# Reshaping a minibinder against Moraxella YbgC

The target is YbgC from Moraxella, an enzyme that hydrolyzes acyl-CoA thioesters.

Target sequence: MSTPIFHANYKVYINHTDAGGIVYHANHLTFFENCRRDWLTSLGFDGYFFDTDGMATGTDGHTGKVHFVVSRADLTYKSPLLVDDMIVVTVTDVVKKSASLILSQHIYRCDDDFKNGKIATAGVITLACVMNSEKGIRPHRLPTAFR

The binding site centers on a target strand running from His67 to Tyr77, with a helix and several loops nearby. The binder is a 75-residue miniprotein whose third strand lies alongside that target strand, paired with it through backbone hydrogen bonds.

Starting binder: GDPDIEVVTEPVRATLHLRDPRGRPAGTVTIPATQRVERNRRTGVIRAVLDFDFSADPADLGHSADTEDTEPADN

Co-folded model of the target and the binder:
């Protein structure tokens, strides 16, 4: 198994689950997002917004920053996540495009499954790089820090 | 395709929960998307693909039929 770029452990609490103790579909995305956020923290980023290239800031300090939104989520559910599981979530691979990142992320039900490569949920997540404006969100090239 | 794979594709409306630079809630935007769900009848494996249409005009989002909301991850 290839070594992931990043991984972290999370506990499945009952508020993540339906009445039968199975994690809601949307909360798999939440675990993936939490892992991406923790990954960025491990790289020294302290927020969700980024300067574009370190050249010039926007004129008012709020404009000219970019952030990422999910534009595509391709999830394969192989086995359920249950209340009290201590799951492992990974960032396995990153493909950089001009205005997006394509991330491969996995969820494993426990440390043993992680070591054995037994995936519970596999995801290919496309993050579009966008800038907020007065009229909404528009695409923007990746900031220099993401190359 | 594969006779063991059932496929349902439908338009949906996805709700993005925007965050401020500190990660606090900063509003929502609803975007049209396509949801494709594949179920492998032999293995029980489910694949769900959500593909969001950011080319749609945010001020005039969607008369697309939608029976459920989907919350995409931000970042």
């Amino acid at each position: 198994m290839s070594t992931p770029i990043f991984h972290a452990n999370y506990k499945v609490y009952i508020n993540h689950t339906d009445a039968g103790g199975i994690v809601y579909h949307a909360n798999h995305l939440t675990f993936f997002e939490n892992c991406r956020r923790d990954w960025l923290t491990s790289l020294g980023f302290d927020g969700y917004f980024f300067d574009t290239d370190g050249m010039a800031t926007g004129t008012d300090g709020h404009t000219g920053k970019v952030h990422f939104v999910v534009s595509r989520a391709d999830l394969t559910y192989k086995s359920p996540l249950l209340v009290d599981d201590m799951i492992v979530v990974t960032v396995t691979d990153v493909v950089k495009k001009s205005a997006s990142l394509i991330l491969s992320q996995h969820i494993y039900r426990c440390d043993d499954d992680f070591k054995n490569g037994k995936i519970a949920t596999a995801g290919v997540i496309t993050l579009a790089c966008v800038m907020n404006s007065e009229k909404g969100i528009r695409p923007h090239r990746l900031p220099t820090a993401f190359r | 395709g594969d006779p063991d794979i059932e496929v349902v594709t439908e338009p949906v409306r996805a709700t993005l929960h925007l965050r401020d630079p500190r990660g606090r809630p900063a509003g929502t935007v609803t975007i049209p998307a396509t949801q494709r769900v594949e179920r492998n009848r032999r293995t029980g494996v489910i694949r769900a693909v959500l593909d969001f249409d950011f080319s749609a005009d945010p001020a005039d989002l969607g008369h697309s039929a939608d029976t459920e909301d989907t919350e995409p991850a931000d970042n």

Every structure and binding verdict here comes from computation rather than experiment. Each mutant is made from, and compared with, the best design up to that point, called the parent sequence.

## L50D

Binder Leu50, in the middle of the third strand, shares a backbone hydrogen bond with target Ala73. With aspartate in its place, the binder is predicted to underperform the parent sequence by a wide margin.

The mutant has no reliable bound position. Aspartate can make the same backbone bond, so the likely cost in this setting lies in the side chain, perhaps in lost hydrophobic bulk or a weaker preference for strands.

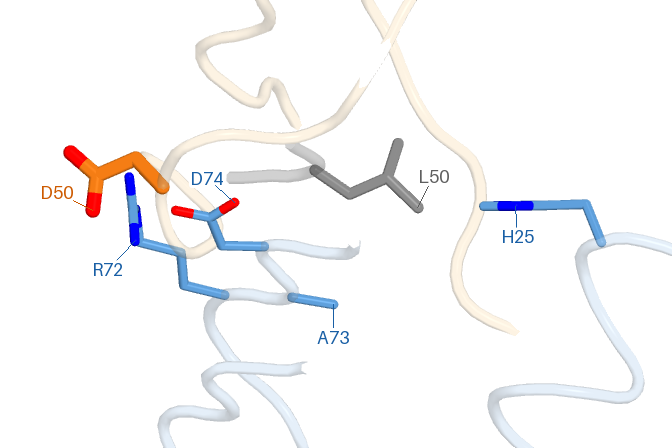
L50D overlaid on the parent's pose near target His25, Arg72, Ala73 and Asp74, with the old side chain gray, the new one orange and target residues blue. Each close-up shows one of several predicted models, with close polar atoms joined by dashes; the text follows the consensus of the predictions, so the two can differ.

## D51L

Binder Asp51, next along the strand, rests against target Arg72. Where it becomes leucine, predicted affinity slips.

No convincing complex emerges. A negative carboxylate is a natural neighbor for arginine, and leucine probably forfeits that attraction.

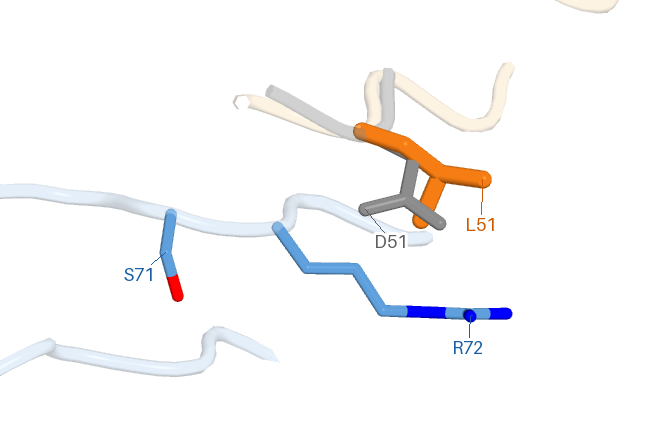
D51L beside target Ser71 and Arg72.

## I46Y

Binder Ile46 meets target Tyr77 through both backbone hydrogen bonding and packing. The I46Y mutant puts an aromatic ring at this third-strand position, and its modelled binding is judged worse than the parent's.

Its placement on the target is uncertain. Branched isoleucine suits a strand, and the longer tyrosine may not fit the same space.

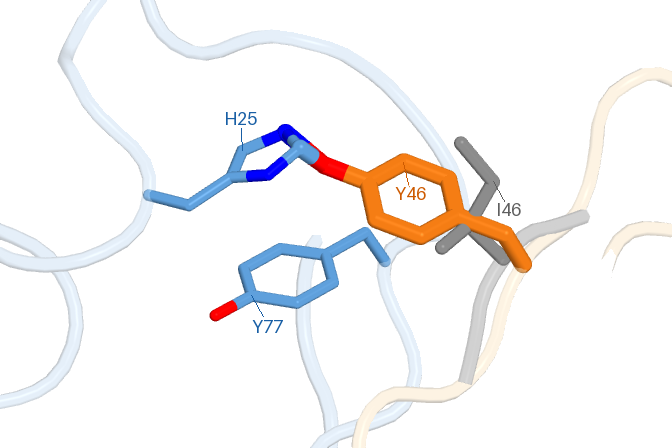
I46Y with target His25 and Tyr77.

## D51N

This change turns binder Asp51, the neighbor of target Arg72, into asparagine. In the prediction, the mutant looks like a step backward.

There is no dependable pose to inspect. Still, asparagine keeps nearly the same shape while dropping the charge, so this result and D51L together suggest that the negative charge matters.

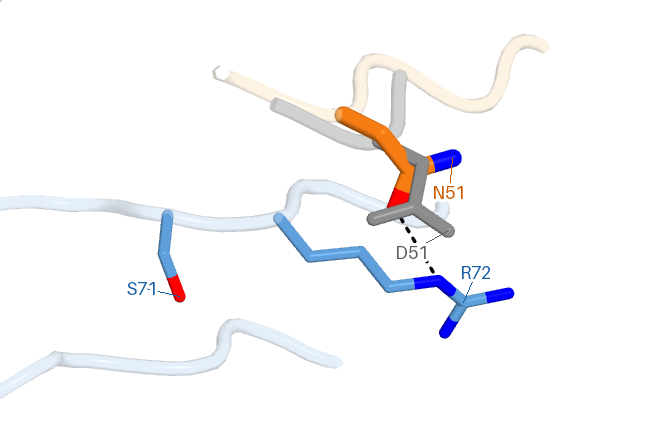
D51N beside target Ser71 and Arg72.

## F54S

Binder Phe54 sits in the loop after the third strand, pressing on target Val69 and Ser71. Relative to the parent sequence, changing it to serine makes a poorer predicted binder.

The mutant finds no clear docking position. Small, polar serine presumably cannot cover the greasy side chain of target Val69.

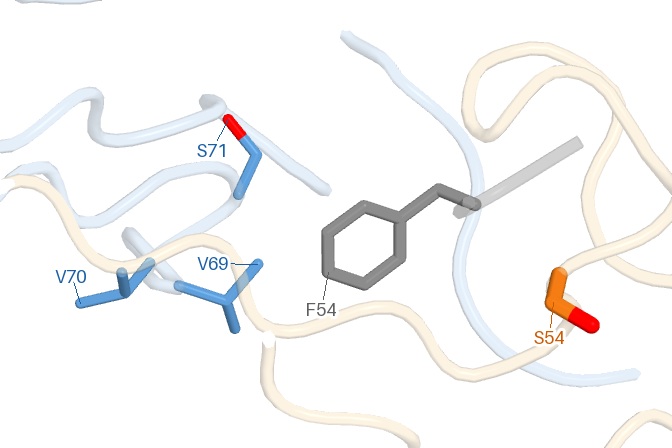
F54S superimposed on the parent's pose, with target Val69, Val70 and Ser71.

## R19M

Arg19, on the binder's first strand, only grazes target Phe49. With uncharged methionine here, the binder is computed to underperform the parent sequence.

The resulting pose is unreliable, and so faint an original contact does not explain the loss.

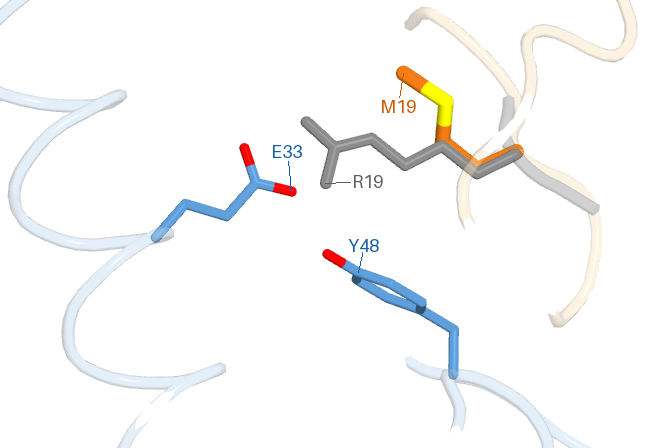
R19M on the parent's pose, near target Glu33 and Tyr48.

## G62V

Binder Gly62 lies in a loop and makes no lasting contact with the target. When valine replaces it, expected affinity drops.

No trustworthy complex results, and the contacts offer no explanation. The loop may need a backbone shape that glycine adopts more easily than valine.

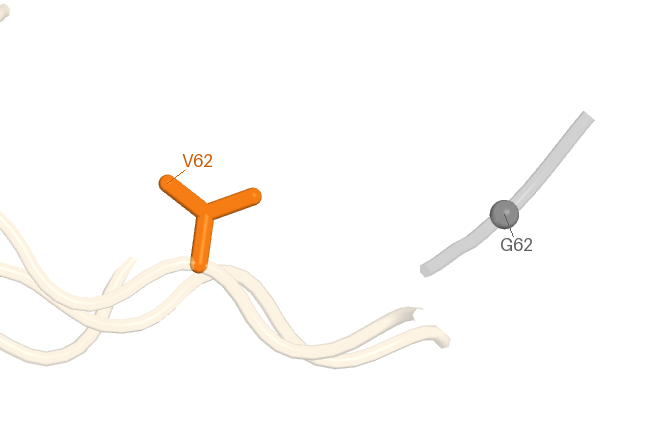
G62V on the parent's pose, with no target residue close enough to draw.

## R47M/D74L

Binder Arg47, on the third strand, forms a salt bridge with target Asp74 while lying near the like charge of target Arg72. The binder's own Asp74, in a loop, brushes target Glu33, Phe68 and Val69. The mutant changing these binder residues to methionine and leucine is judged far worse in predicted binding.

It cannot be placed on the target with confidence. Losing the salt bridge is a plausible cause, but the effects of the two changes cannot be separated.

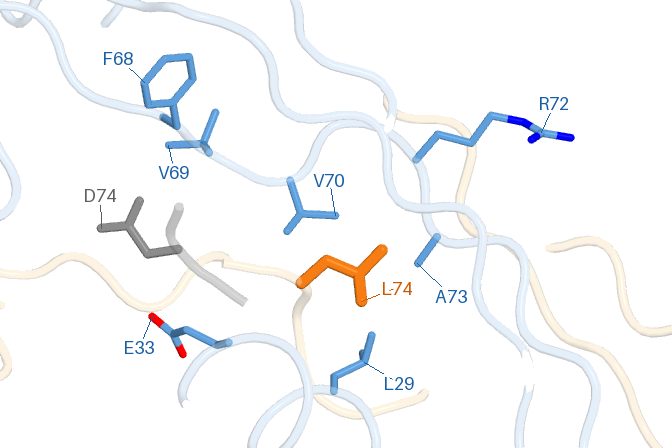
The binder's D74L change on the parent's pose, with target residues including Leu29, Glu33, Phe68 and Val69.

## R47T/L50K

Here threonine replaces binder Arg47, the salt-bridge partner of target Asp74, and lysine replaces binder Leu50, whose backbone pairs with target Ala73. As modelled, the mutant looks like a setback.

Its bound arrangement is unclear. Threonine cannot supply the salt bridge, though the new charge at binder position 50 could also contribute.

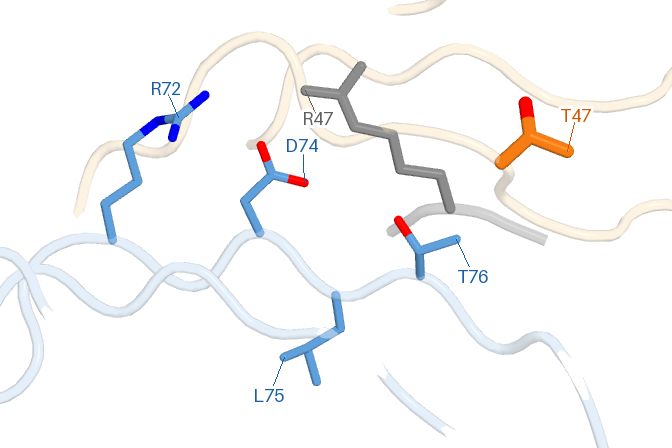
R47T overlaid on the parent's pose, with target Arg72, Asp74, Leu75 and Thr76.

## F52L

Binder Phe52, on the third strand, leans on target Val70 and Ser71 and pairs with the Ser71 backbone. Relative to the parent sequence, leucine here makes a far better predicted binder, and F52L is carried forward.

Leu52 keeps the backbone bond and the packing at target Ser71, gives up the Val70 contact, and the binder shifts on the target. A smaller hydrophobic side chain may let the two proteins settle together more comfortably.

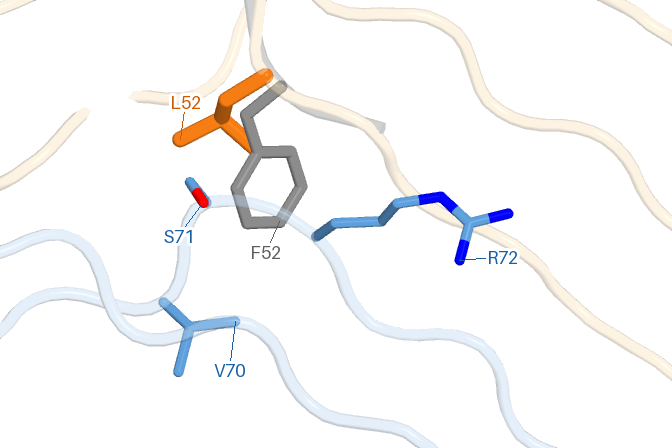
F52L with target Val70, Ser71 and Arg72.

## L52H

The binder's new Leu52, which packs and pairs with target Ser71, now becomes histidine. This mutant is predicted to underperform the parent sequence, so leucine stays.

His52 retains those contacts and adds hydrogen bonds to the backbone of target Val70 and Ser71, in an altered pose. The added bonds may not repay the cost of taking a polar ring out of water.

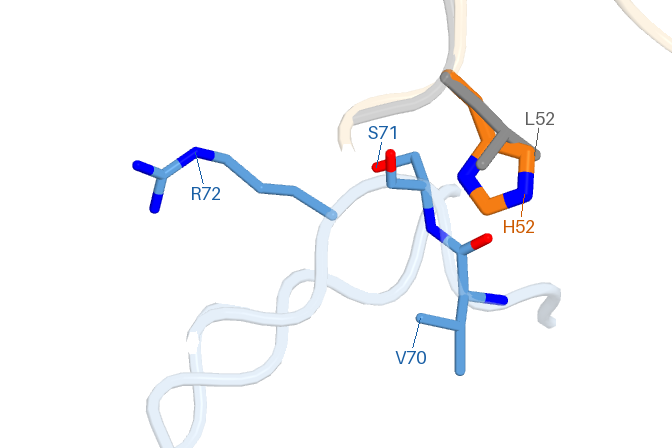
L52H with target Val70, Ser71 and Arg72.

## P21V/R22P

In a binder loop, Pro21 rests on target Phe49 and His62, while Arg22 forms a salt bridge with target Asp60. Where they become valine and proline respectively, computed affinity slips.

Both new residues merely skim target Thr59, with Pro22 also brushing Asp60. The binder moves, and its Leu18 loses contact with target Ile137. The lost packing and salt bridge probably account for the decline, though neither change is tested alone.

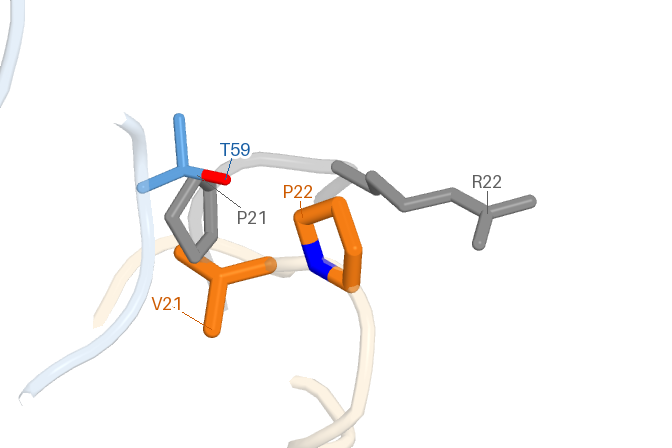
P21V/R22P near target Thr59, with the parent binder laid onto the mutant's pose.

## H63L

Binder His63 is a loop residue with no consistent partner on the target. The leucine mutant's predicted binding is judged about equivalent to the parent's, and histidine is kept.

Leu63 lies against target Ile137 and Arg138, and binder Leu16 gains contact with target Val69. Why these additions bring no clear benefit is not evident from the contacts.

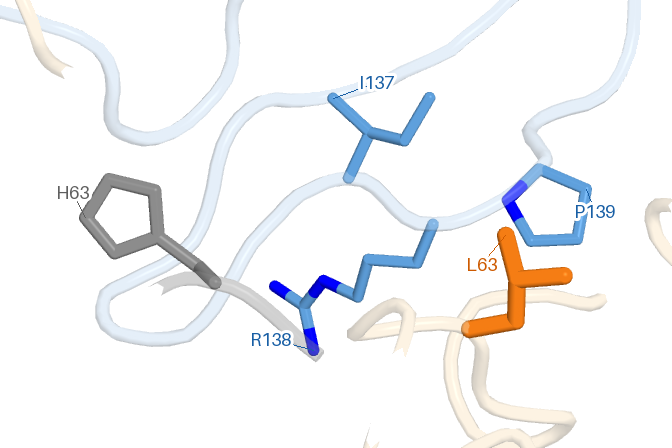
H63L near target Ile137, Arg138 and Pro139, with the parent binder laid onto the mutant's pose.

## D57L

Binder Asp57, another loop residue without a stable target contact, is changed to leucine. The modelled mutant looks like an improvement, and D57L joins F52L in the parent sequence.

The pose shifts, but Leu57 only brushes target Ile137, which hardly explains the gain. Removing a charge near that hydrophobic side chain may help the loop settle.

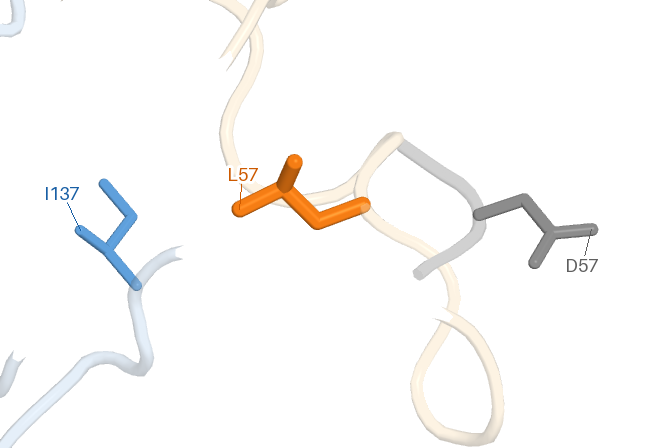
D57L beside target Ile137.

## L50D/E68F

Binder Leu50, paired with the backbone of target Ala73, becomes aspartate, while Glu68, on the binder's fourth strand and without a regular target contact, becomes phenylalanine. Relative to the parent sequence, the pair makes a better predicted binder. Both changes are carried forward.

Asp50 keeps the backbone bond, and binder Phe68 nestles against target Leu29, Val70 and Ala73, a hydrophobic patch well suited to an aromatic ring. The binder also repositions. Its Arg19 gains a salt bridge with target Glu33 and contact with target Tyr48, and its Pro21 gains a backbone bond with that tyrosine. In exchange, binder Leu18, Arg19 and Val29 let go of target Ile137, Asn132 and Gly136 respectively.

L50D alone does badly in the starting design, so its effect seems to depend on context or to be outweighed here. The new ring is a tempting explanation, but E68F is not tested alone, and this parent also carries F52L/D57L.

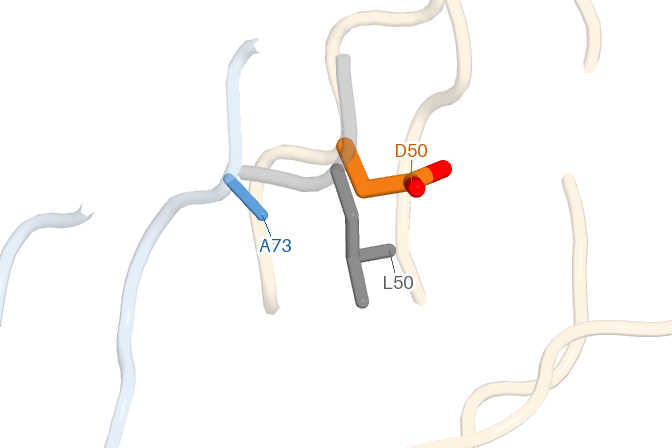
The L50D change beside target Ala73.

## T67S

Binder Thr67, on the fourth strand, sits against target helix residues Leu29 and Glu33. Where it is trimmed to serine, predicted affinity is roughly preserved, and the parent keeps threonine.

Ser67 still touches target Leu29 and hydrogen bonds to Glu33, while binder Asp66 gains a backbone hydrogen bond to target Arg36. Threonine's extra methyl group appears to matter little.

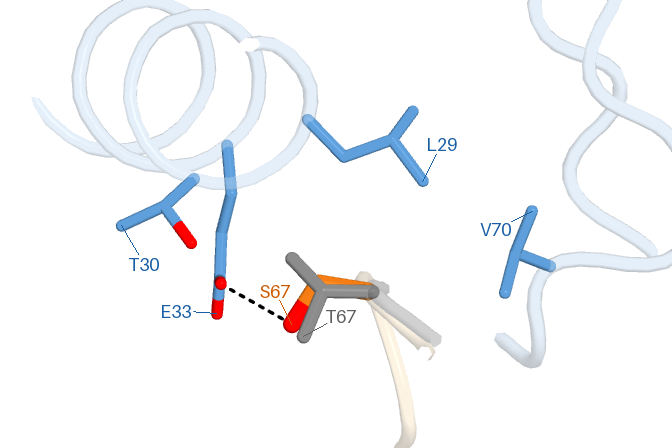
T67S with target Leu29, Thr30, Glu33 and Val70.

## L16K/A59E

Leu16, on the binder's first strand, lightly touches target Val69 and Val70, and binder Ala59, in a loop, shares a backbone bond with target Ile137. With lysine and glutamate in their respective places, computed binding is judged far worse than the parent's.

No reliable pose remains. Each change brings a charge close to hydrophobic target residues, and either or both could be responsible.

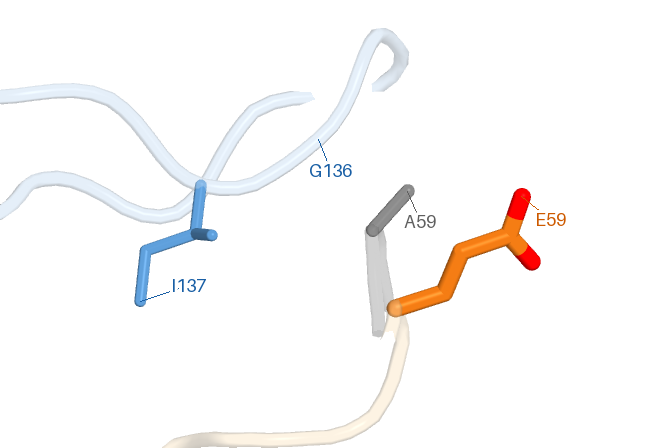
A59E on the parent's pose, beside target Gly136 and Ile137.

## G23A/D51N

Binder Gly23, in a loop that grazes target Tyr48, becomes alanine. Binder Asp51, which now both packs against target Arg72 and forms a salt bridge with it, becomes asparagine. In the prediction, this mutant looks like a large step backward.

Its position on the target is unresolved. Losing the salt bridge would fit the earlier results at position 51, although alanine may also strain the loop.

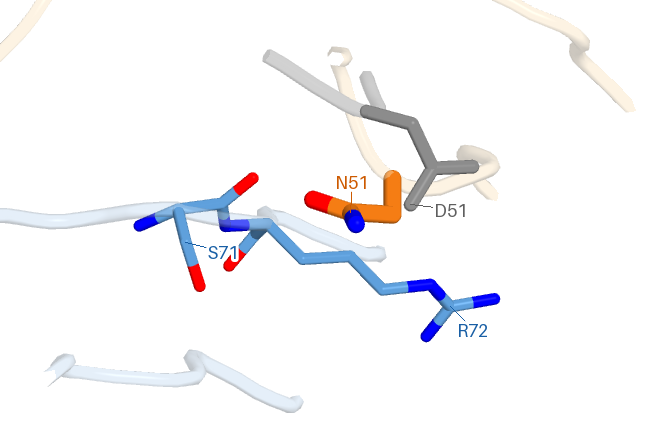
D51N overlaid on the parent's pose, with target Ser71 and Arg72.

## F54L

In this parent, binder Phe54 reaches from its loop to target Val69, Val70, Ser71 and Ala128. Changing it to leucine makes a roughly equivalent predicted binder, and phenylalanine stays.

Leu54 keeps the contacts with target Val69 and Ser71 only. Set beside F54S, this suggests that the position needs hydrophobic bulk but not necessarily a ring.

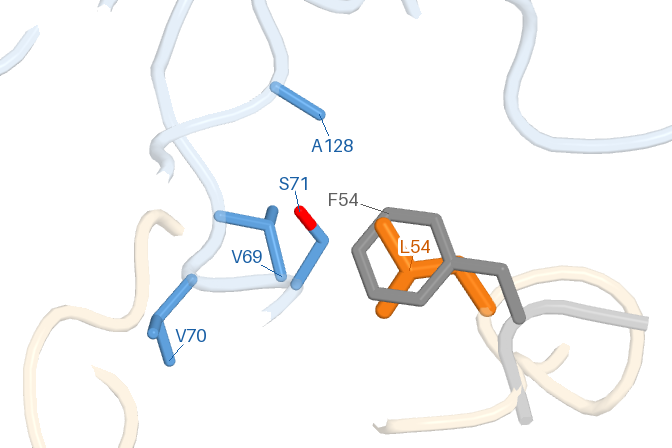
F54L with target Val69, Val70, Ser71 and Ala128.

## L50D/F52L/D57L/E68F

The best design of the series carries L50D/F52L/D57L/E68F. It is predicted to bind far better than the starting sequence, and its interface is modelled with confidence.

Final binder: GDPDIEVVTEPVRATLHLRDPRGRPAGTVTIPATQRVERNRRTGVIRAVDDLDFSALPADLGHSADTFDTEPADN

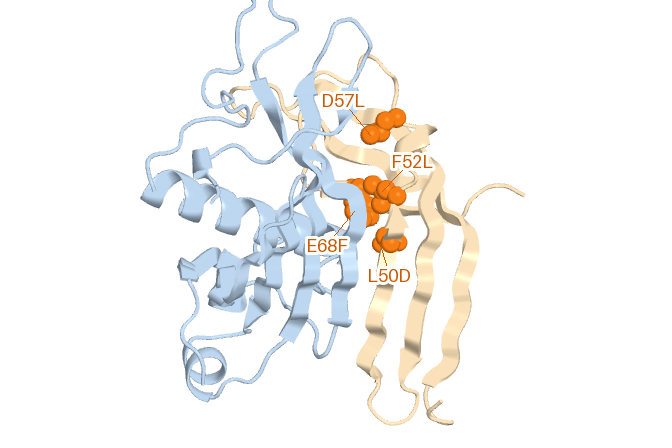
The whole final complex, with the target pale blue, the binder pale orange and side chains that differ from the start as orange spheres.

## What YbgC wants from a binder

The predictions favor a paired strand at the heart of the interface, with binder positions 46, 48, 50 and 52 bonding to the backbone of target Tyr77, Leu75, Ala73 and Ser71. Moderately sized hydrophobic side chains suit its ends: isoleucine over tyrosine at 46, and leucine over phenylalanine or histidine at 52. Between them, binder Asp51 complements target Arg72, and binder Arg47 complements target Asp74, though position 47 is only varied alongside other changes.

Beyond the strand, the models favor covering hydrophobic surface. Phenylalanine or leucine at binder position 54 serves for target Val69, and in the best design binder Phe68 covers target Leu29, Val70 and Ala73. Binder Arg19 and Asp66 add salt bridges to Glu33 and Arg36 on the target helix, where threonine or serine serves at binder position 67. Backbone bonds from binder Pro21, Ala59 and Ala65 tie the loops to the target.

The predictions argue against neutralizing binder Asp51, making position 54 small and polar, and swapping Arg19 for methionine or Gly62 for valine. They also disfavor the paired changes that put charges at 16 and 59 or rework the loop at 21 and 22. Aspartate at 50 calls for caution, since it appears in a favored design only in the company of F52L, D57L and E68F.